Mutating a minibinder against 6-carboxy-5,6,7,8-tetrahydropterin synthase

The target is 6-carboxy-5,6,7,8-tetrahydropterin synthase from Campylobacter, and the binder is a helical miniprotein of 86 residues.

Target sequence: MIIGRIYDFEAAHIVRDCSTKRCKYSIHGHSYTLEARLSAKGLDKGGMIYDFGLMKREIKALIDSFDHSTIFYANDSDEYKNAIKTLSARWVQLPFNASCEQMARVFFALIDKILNQTIMKNGENGVFLKAITLKETARGWARFTRKDFESFERVRLDEIIFSQQVKAENGEILKKLLNKEKFTNPKEI

Starting binder sequence: GQELLEIFRSAVRRYNRKKRRVGLSPALSAQFAEDVARIEAFLEREVAAAGPGDEAKLRRLTPLAIQVAYEQLMMLIARQERLRRQ

Predicted starting complex, target first:
């Protein structure tokens, strides 16, 4: 039994070492659709895997940290990185190329950590993130699964760097993730 | 130096015409104006601080600034289109 919730955001990125000149040499933006798929060992008191309303809280706020941002690779040239950090009020630095696949992997690692650090209040039983699907265009998507998470090198959260404006908006969530602090679900939404 | 600033400003005038043509909402238009103001202020500082060896740097930075401004507008247009469908 699986549930999924869809989120939308817009972001720009550059992917170095791709096969097309437009992708390789310029910043370009996409309207992304993210689907988070959850499963559980059992149902909560309301007969749900996880209430969809609870997915509008920390998970949504985290996804919104990437909204209207420029996303780039930490090993890009200093000239490029410094320019983006100055030109864009909102930016995210990743420890690898910001491909759709790597972005899906990042979202999986972060959302999985949110769920693992969440105190659940309605009888939820073994709730876990099963997959992230990130749709970059109408015709193209990448999926990162629990099985992939077990076989790929771990994403280090301290290597994901957010601009100051994003930290001002969502810094409490980002701080709690880094410090392994708990999120507490409300008894009522 | 000053020629590169005018190239950027000319691109922004084109982007503002596109913004008006698609009828970008007041809130999203204000966001674009803020985005552009940040980029322009950066370029103004770089031009003002430029020494004899900095011309090649400015010639690389100006196209990047124009691209960032364009992609910021396209993200706002895409957001408006998505919100109108909801």
């Amino acid at each position: 039994m699986i549930i999924g919730r869809i989120y939308d955001f817009e972001a720009a990125h550059i992917v170095r070492d791709c096969s097309t000149k437009r992708c390789k040499y310029s910043i370009h933006g996409h309207s992304y659709t993210l689907e988070a798929r959850l499963s559980a060992k059992g149902l909560d008191k309301g007969g749900m895997i996880y209430d969809f309303g609870l997915m509008k809280r920390e998970i949504k706020a985290l996804i919104d940290s990437f909204d209207h941002s420029t996303i780039f690779y930490a090993n890009d040239s200093d000239e490029y990185k410094n320019a983006i950090k100055t030109l864009s009020a909102r930016w995210v630095q990743l420890p690898f190329n910001a491909s759709c696949e790597q972005m899906a992997r990042v979202f999986f690692a972060l959302i999985d950590k949110i769920l693992n650090q969440t105190i659940m209040k309605n009888g939820e039983n073994g709730v876990f993130l099963k997959a992230i699907t990130l749709k970059e265009t109408a015709r193209g998507w990448a999926r990162f699964t629990r099985k992939d998470f077990e076989s790929f090198e771990r994403v280090r959260l301290d290597e994901i760097i957010f601009s100051q404006q994003v930290k001002a908006e969502n810094g409490e969530i980002l701080k709690k993730l880094l410090n392994k602090e708990k999120f507490t679900n409300p008894k009522e939404i | 130096g000053q020629e590169l600033l005018e190239i950027f400003r000319s691109a922004v005038r084109r982007y503002n015409r596109k913004k008006r043509r698609v009828g970008l909402s007041p809130a999203l238009s204000a966001q674009f104006a803020e985005d552009v103001a940040r980029i322009e202020a950066f370029l103004e500082r770089e031009v003002a601080a430029a020494g004899p060896g900095d011309e090649a740097k400015l010639r690389r930075l100006t196209p990047l600034a124009i691209q960032v401004a364009y992609e910021q507008l396209m993200m706002l247009i895409a957001r408006q289109e998505r919100l109108r469908r909801q």

The site on the target spans a strand carrying acidic D8 and E10, a stretch around I27 and G29, a loop bearing D67 and H68, and a helix running from E79 to L87. The binder faces it with its second and third helices. All structures and binding outcomes here are predictions, with no experimental measurements behind them.

Each mutant is made from the best design so far, called the parent, and compared with it. Mutations always refer to the binder.

1. D35L+E71A. In the parent, D35 on helix 2 hydrogen-bonds to target H68, and E71 on helix 3 lies against target A12 and I27. With D35L+E71A, the binder is predicted to bind far less avidly. Leucine only grazes target L87, alanine hardly reaches A12 and I27, and binder L76 loses contact with target H68. The lost hydrogen bond and the shortened side chain could both contribute. The starting design remains the parent.

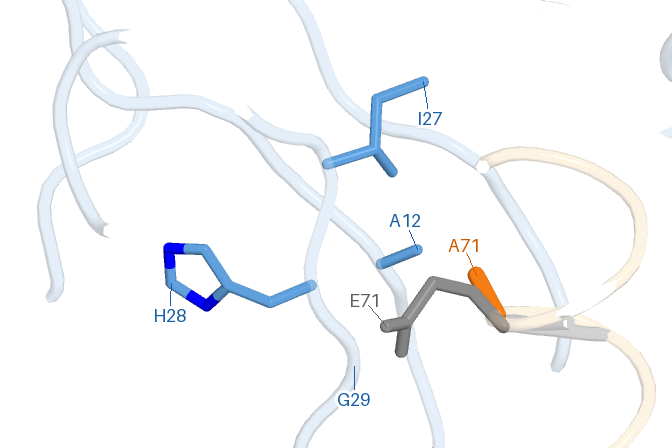
E71A beside target A12, I27, H28 and G29, with the old side chain gray, the new one orange and target residues blue. Here and below, any dashes link polar atoms that lie close in one sampled model; the text follows the consensus of the predictions, so the two can differ.

2. R60Q+L76I. On helix 3, R60 forms a salt bridge with target E79, and L76 rests on target H68. These mutations are expected to leave the binder about as potent as the parent. Glutamine only brushes target E79, while isoleucine keeps the H68 contact and binder Q31 joins it there. The salt bridge seems dispensable in this setting, and the parent is unchanged.

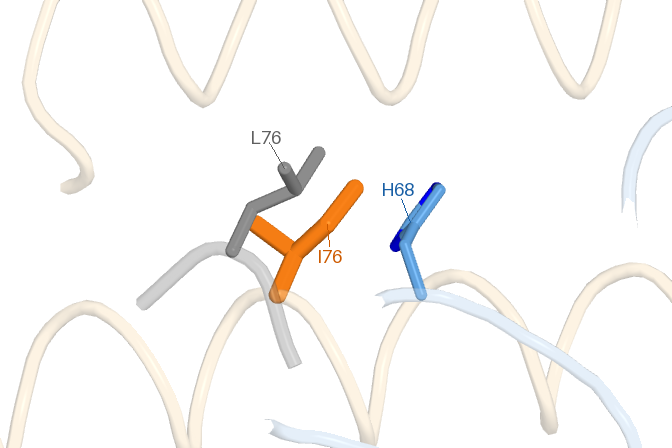
L76I beside target H68.

3. R79E+R82H. Both arginines sit late in helix 3: R79 pairs with target E10 and D67, while R82 pairs with E10 and contacts target D8. Carrying R79E+R82H, the binder is predicted to bind far worse than the parent. It has no reliable placement on the target, so new contacts cannot be read. Putting a negative charge and a mostly neutral histidine against an acidic patch probably trades attraction for repulsion.

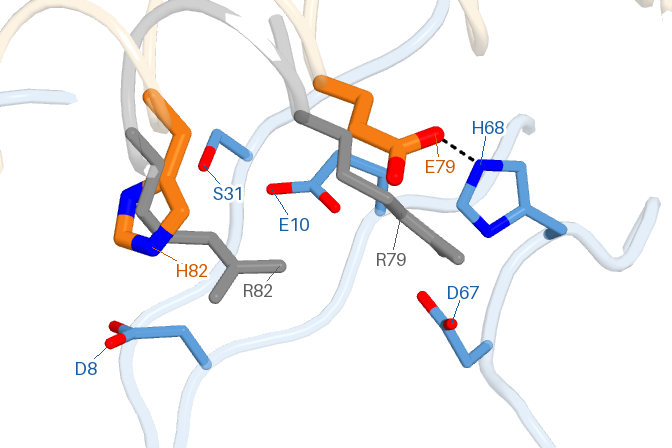
R79E+R82H with target D8, E10, S31, D67 and H68.

4. R45E+R82I. R45 on helix 2 makes no consistent target contact, whereas R82 engages target D8 and E10. The predicted effect on affinity is strongly detrimental, and the binding mode becomes uncertain. Isoleucine cannot form a salt bridge, making position 82 the likelier cause, although the charge reversal at 45 may contribute.

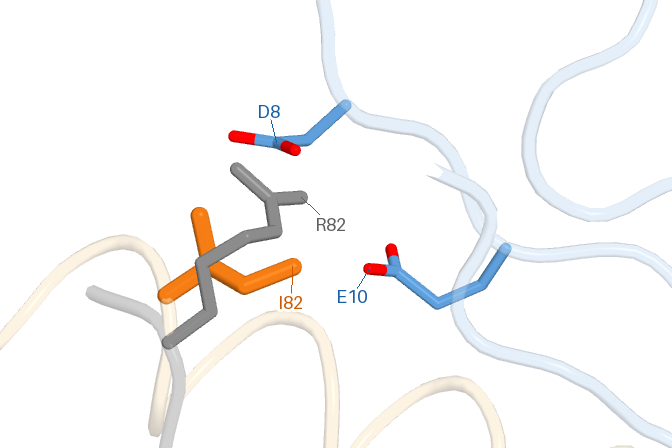
R82I near target D8 and E10.

5. R38Y+R79K. R38 on helix 2 touches target A89, and R79 bridges to target E10 and D67. The verdict on this mutant is that it is expected to bind better. Tyrosine spreads over target L87, S88 and A89, and binder A65 and Q31 gain contacts with target L87 and H68, respectively. Lysine stays against E10 and keeps the positive charge, though without the salt bridges. Broader packing may help, but neither mutation is tested alone. This mutant becomes the parent.

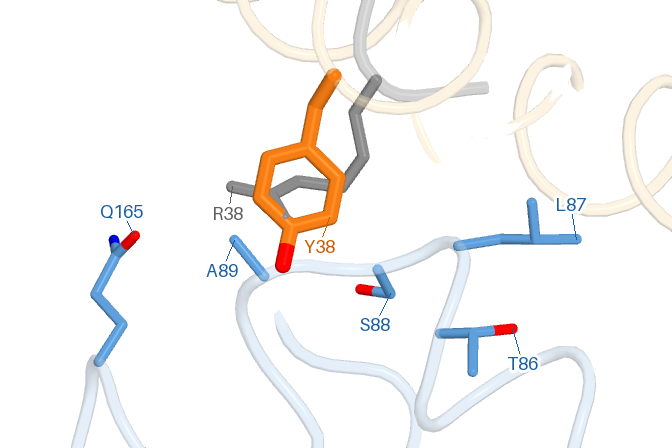
R38Y with target T86, L87, S88, A89 and Q165.

6. Q31S+R82A. Q31 on helix 2 leans on target H68, and R82 still engages target D8 and E10. With Q31S+R82A, the binder may well bind far less avidly. Both shorter side chains fall almost out of reach, and binder Q86 loses its hydrogen bond to target D8. Binder K79 gains a salt bridge to E10, which apparently cannot make up for these losses.

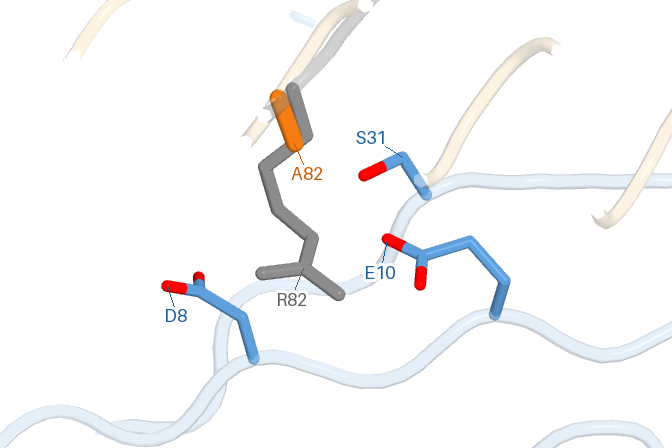
R82A near target D8, E10 and S31.

7. Q31H+M75F. Q31 contacts target H68, while M75 on helix 3 nestles among target E10, A11, A12 and H68. The pair is predicted to render the binder far less potent than the parent, and no dependable complex emerges. A rigid phenyl ring may not fit where flexible methionine does, though the new histidine could also be responsible.

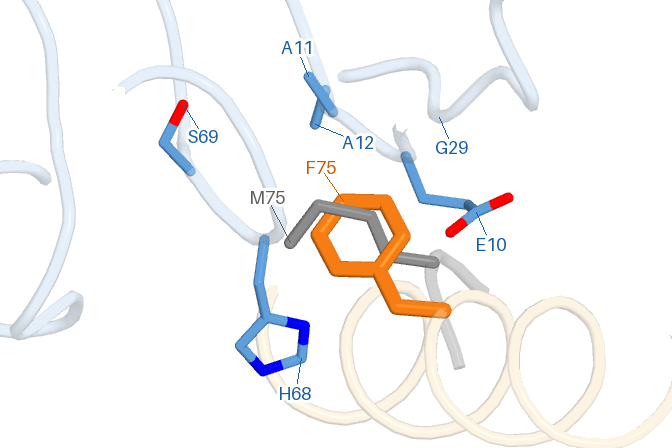
M75F among target E10, A11, A12, G29, H68 and S69.

8. Y38R+A78V. Y38 covers target L87, S88 and A89, and A78 on helix 3 just skims target E10 and S31. Carrying Y38R+A78V, the binder is expected to bind worse than the parent. Arginine keeps S88 and A89, but both it and binder A65 are out of contact with L87. Valine reaches target E10 and H30, and binder Q72 hydrogen-bonds to target S88. Valine's branched side chain is poorly suited to helices, which might offset its added contact.

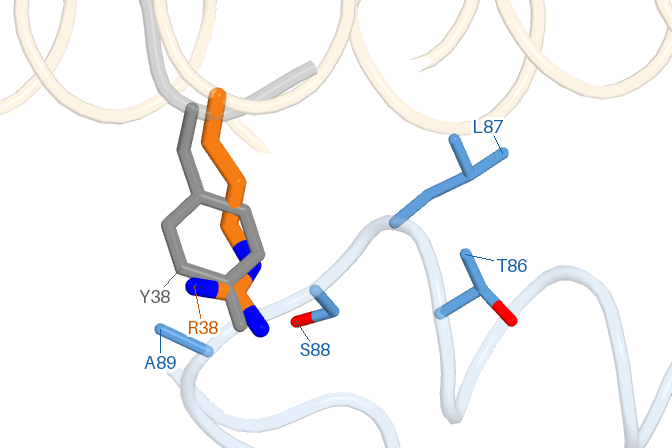
Y38R with target T86, L87, S88 and A89.

9. E71K+A78S. E71 lies against target A12 and I27, and A78 is at the fringe of target E10 and S31. The computed effect on affinity is detrimental. Lysine retains I27 but loses A12, while position 78 gains a backbone hydrogen bond with target S31. Binder Q72 also bonds to target H68. The charge reversal at 71 plausibly costs more than these bonds return.

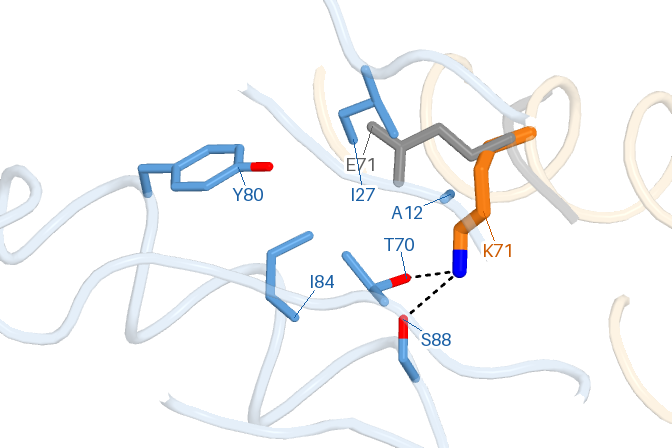
E71K with target A12, I27, T70, Y80, I84 and S88.

10. V68W+Y70I. On helix 3, V68 sits against target L87, and Y70 only brushes target I27. Here the prediction is much worse binding. Tryptophan reaches target I27, T70, I84, L87 and S88, while isoleucine makes no lasting contact. Binder A65 loses target L87, and R60 no longer packs against target E79. The bulky ring may be wedging the helix out of position, so touching more residues need not mean a better fit.

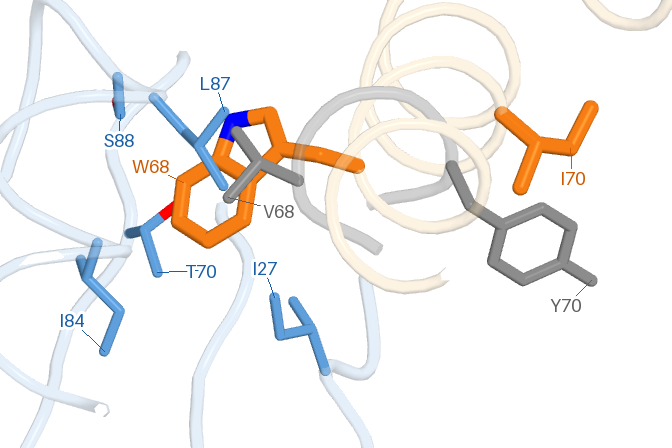
V68W+Y70I with target I27, T70, I84, L87 and S88.

11. L64M+R82Q. L64 on helix 3 rests against target Y80 and A83, and R82 forms its salt bridge with target E10. With L64M+R82Q, the binder is expected to bind far less avidly. Methionine preserves leucine's contacts and adds target E79. Glutamine hydrogen-bonds to target D8 but gives up E10. The missing charge at 82 is the more likely explanation, though methionine's share is unknown.

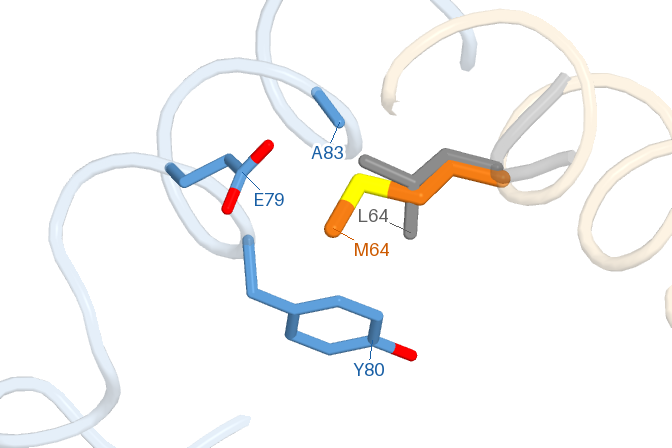
L64M against target E79, Y80 and A83.

12. Y38R+K57R. Y38 lies across target L87, S88 and A89, while K57 on helix 3 has no regular partner on the target. These mutations are predicted to make the binder more potent than the parent. R38 now hydrogen-bonds to the backbone of target T86 while keeping S88 and A89, and binder L64 gains target L87. R57 only grazes target E79. Since Y38R also appears in mutant 8, its companion mutation evidently matters, though the contacts do not show how. This mutant becomes the parent.

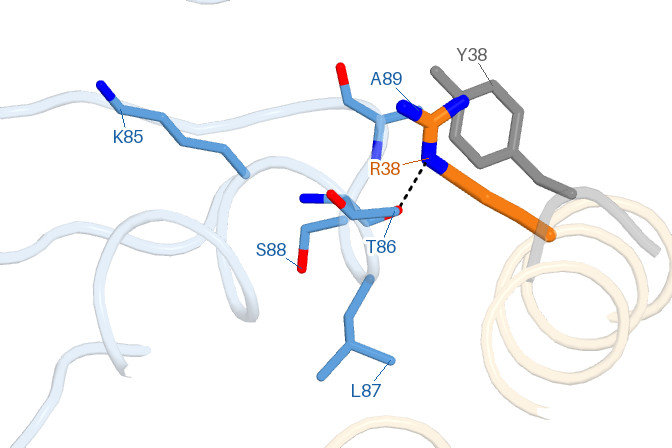
Y38R with target K85, T86, L87, S88 and A89.

13. I66R+E71Q. I66 on helix 3 makes no sustained target contact. In the new parent, E71 touches target I27 and H28 and hydrogen-bonds to the backbone of G29. Carrying I66R+E71Q, the binder is predicted to bind worse. Glutamine keeps those interactions and arginine finds no partner, so the contacts do not explain the decline.

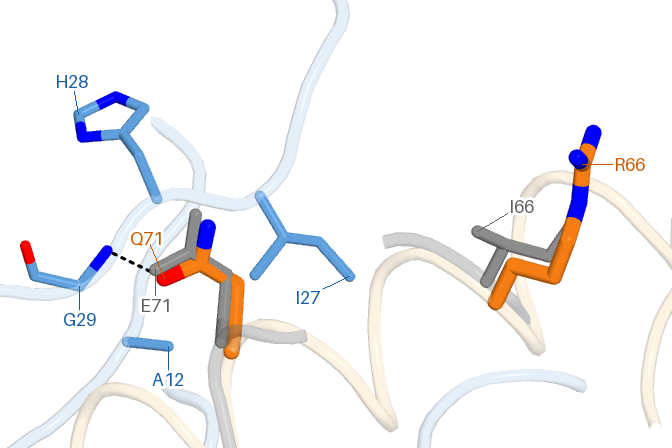
I66R+E71Q with target A12, I27, H28 and G29.

14. L61W+R82W. L61 on helix 3 scarcely reaches target A83, and R82 engages target D8 and E10. The expected effect on affinity is strongly detrimental. W61 spreads over target N82, A83, T86 and L87, but binder R38 loses its bond to the T86 backbone and L64 leaves L87. W82 hydrogen-bonds to D8 but cannot pair with E10. Crowding at one end and lost charge at the other may both count.

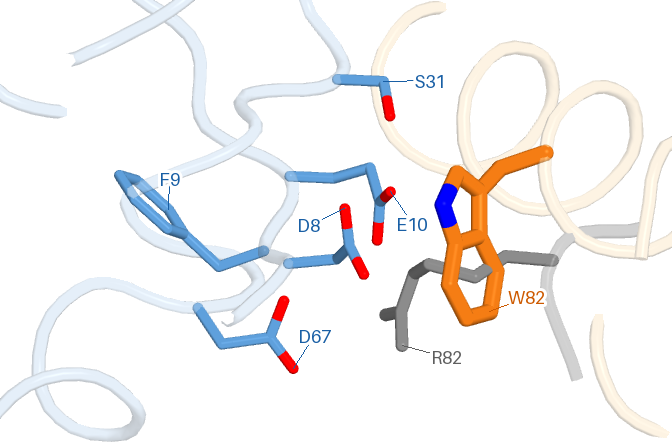
R82W with target D8, F9, E10, S31 and D67.

15. E44R+E71Q. E44 on helix 2 has no stable target contact, and E71 holds the target's I27 to G29 stretch. The upshot for this mutant is worse predicted binding. R44 stays unengaged, and binder L64 loses target L87. Glutamine keeps glutamate's contacts and adds a hydrogen bond to the I27 backbone. E71Q has now fallen short with different noncontacting companions, suggesting that the carboxylate itself matters.

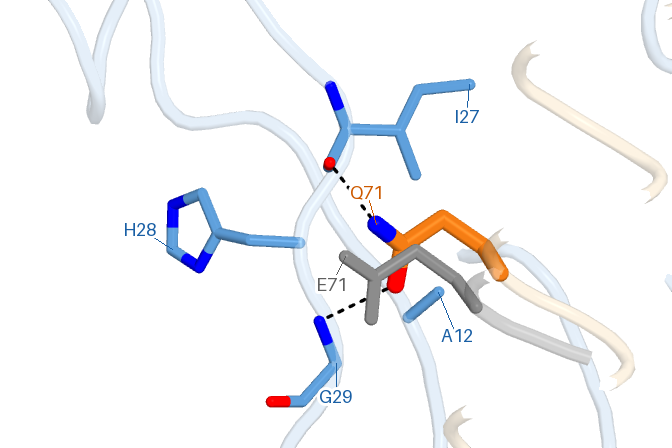
E71Q beside target A12, I27, H28 and G29.

16. R45Q+A78R. R45 makes no consistent target contact, while A78 now touches target E10. With R45Q+A78R, the binder may well bind much as before. Q45 remains uninvolved, and R78 keeps E10 and hydrogen-bonds to the backbone of target G29. Position 78 seems to have room for a long, flexible side chain, but with no clear gain, the parent stays.

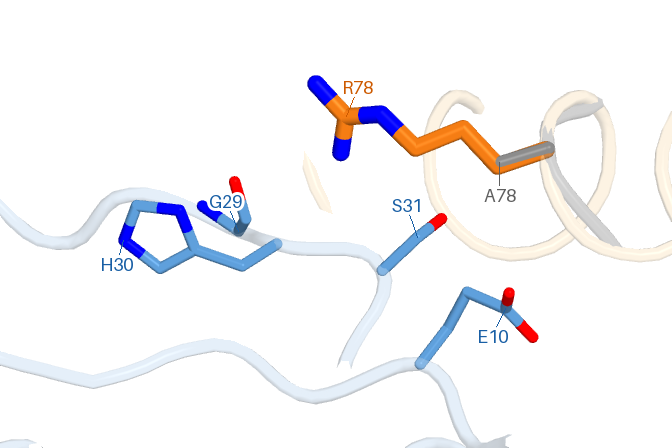
A78R with target E10, G29, H30 and S31.

17. L64A+E71K. L64 rests on target Y80 and L87, and E71 contacts target I27, H28 and G29. The pair is expected to render the binder far less potent than the parent, and its position on the target becomes uncertain. Alanine removes hydrophobic bulk, while lysine cannot accept a hydrogen bond as glutamate can. Either could undermine the interface.

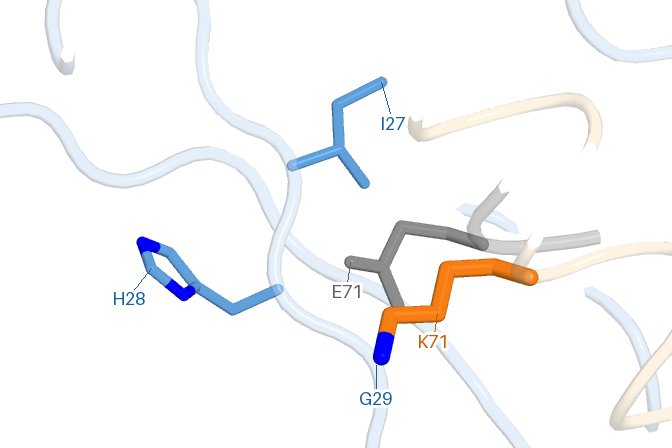
E71K near target I27, H28 and G29.

18. F42L+K79L. F42 on helix 2 covers target T86 and L87, and K79 forms a salt bridge with target D67. Carrying F42L+K79L, the binder is predicted to bind far worse than the parent, with no trustworthy binding mode. The smaller side chain at 42 may cover the target helix less well, and leucine at 79 offers nothing to the acidic patch.

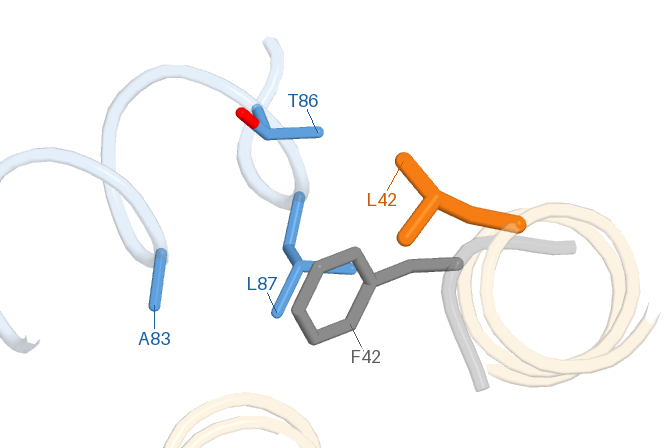
F42L near target A83, T86 and L87.

The best design overall is mutant 12, which has a confidently modelled interface and is predicted to bind far better than the starting binder. Because position 38 returns to arginine, its only net mutations are K57R+R79K.

Final binder sequence: GQELLEIFRSAVRRYNRKKRRVGLSPALSAQFAEDVARIEAFLEREVAAAGPGDEARLRRLTPLAIQVAYEQLMMLIAKQERLRRQ

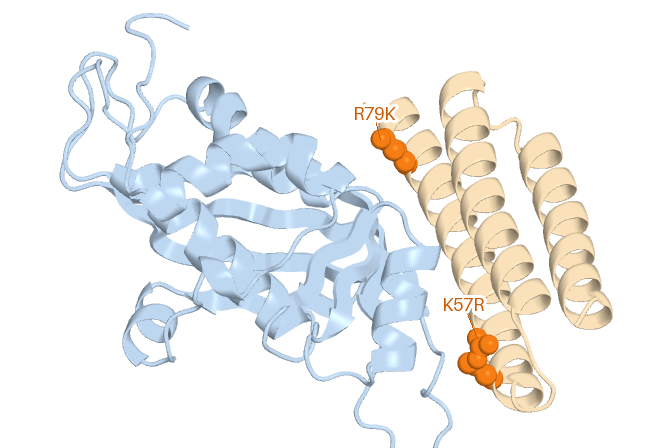
The final complex, with the target pale blue, the binder pale orange and the side chains that differ from the start as orange spheres.

What does this target want? Mutations come in pairs throughout, so preferences at single positions are inferences. Most clearly, the predictions favor positive charge facing target D8, E10 and D67: arginine at binder position 82, and lysine or arginine at 79. Every mutant replacing R82 fares far worse. They also favor glutamate at binder 71, against target I27 to G29, where alanine, lysine and even glutamine all accompany losses.

Around target L87, the predictions favor the hydrophobic cluster of binder I39, F42, L64, A65 and V68, with R38 bonding to the nearby target backbone and arginine accompanying it at 57. Around target H68, they favor keeping binder Q31, D35 and flexible M75. Binder positions 45, 60, 76 and 78 tolerate some substitutions without predicted gain. The changes to avoid are removing positive charge opposite the acidic patch, shrinking side chains that already fit, and introducing large aromatic rings at 61, 68 or 75.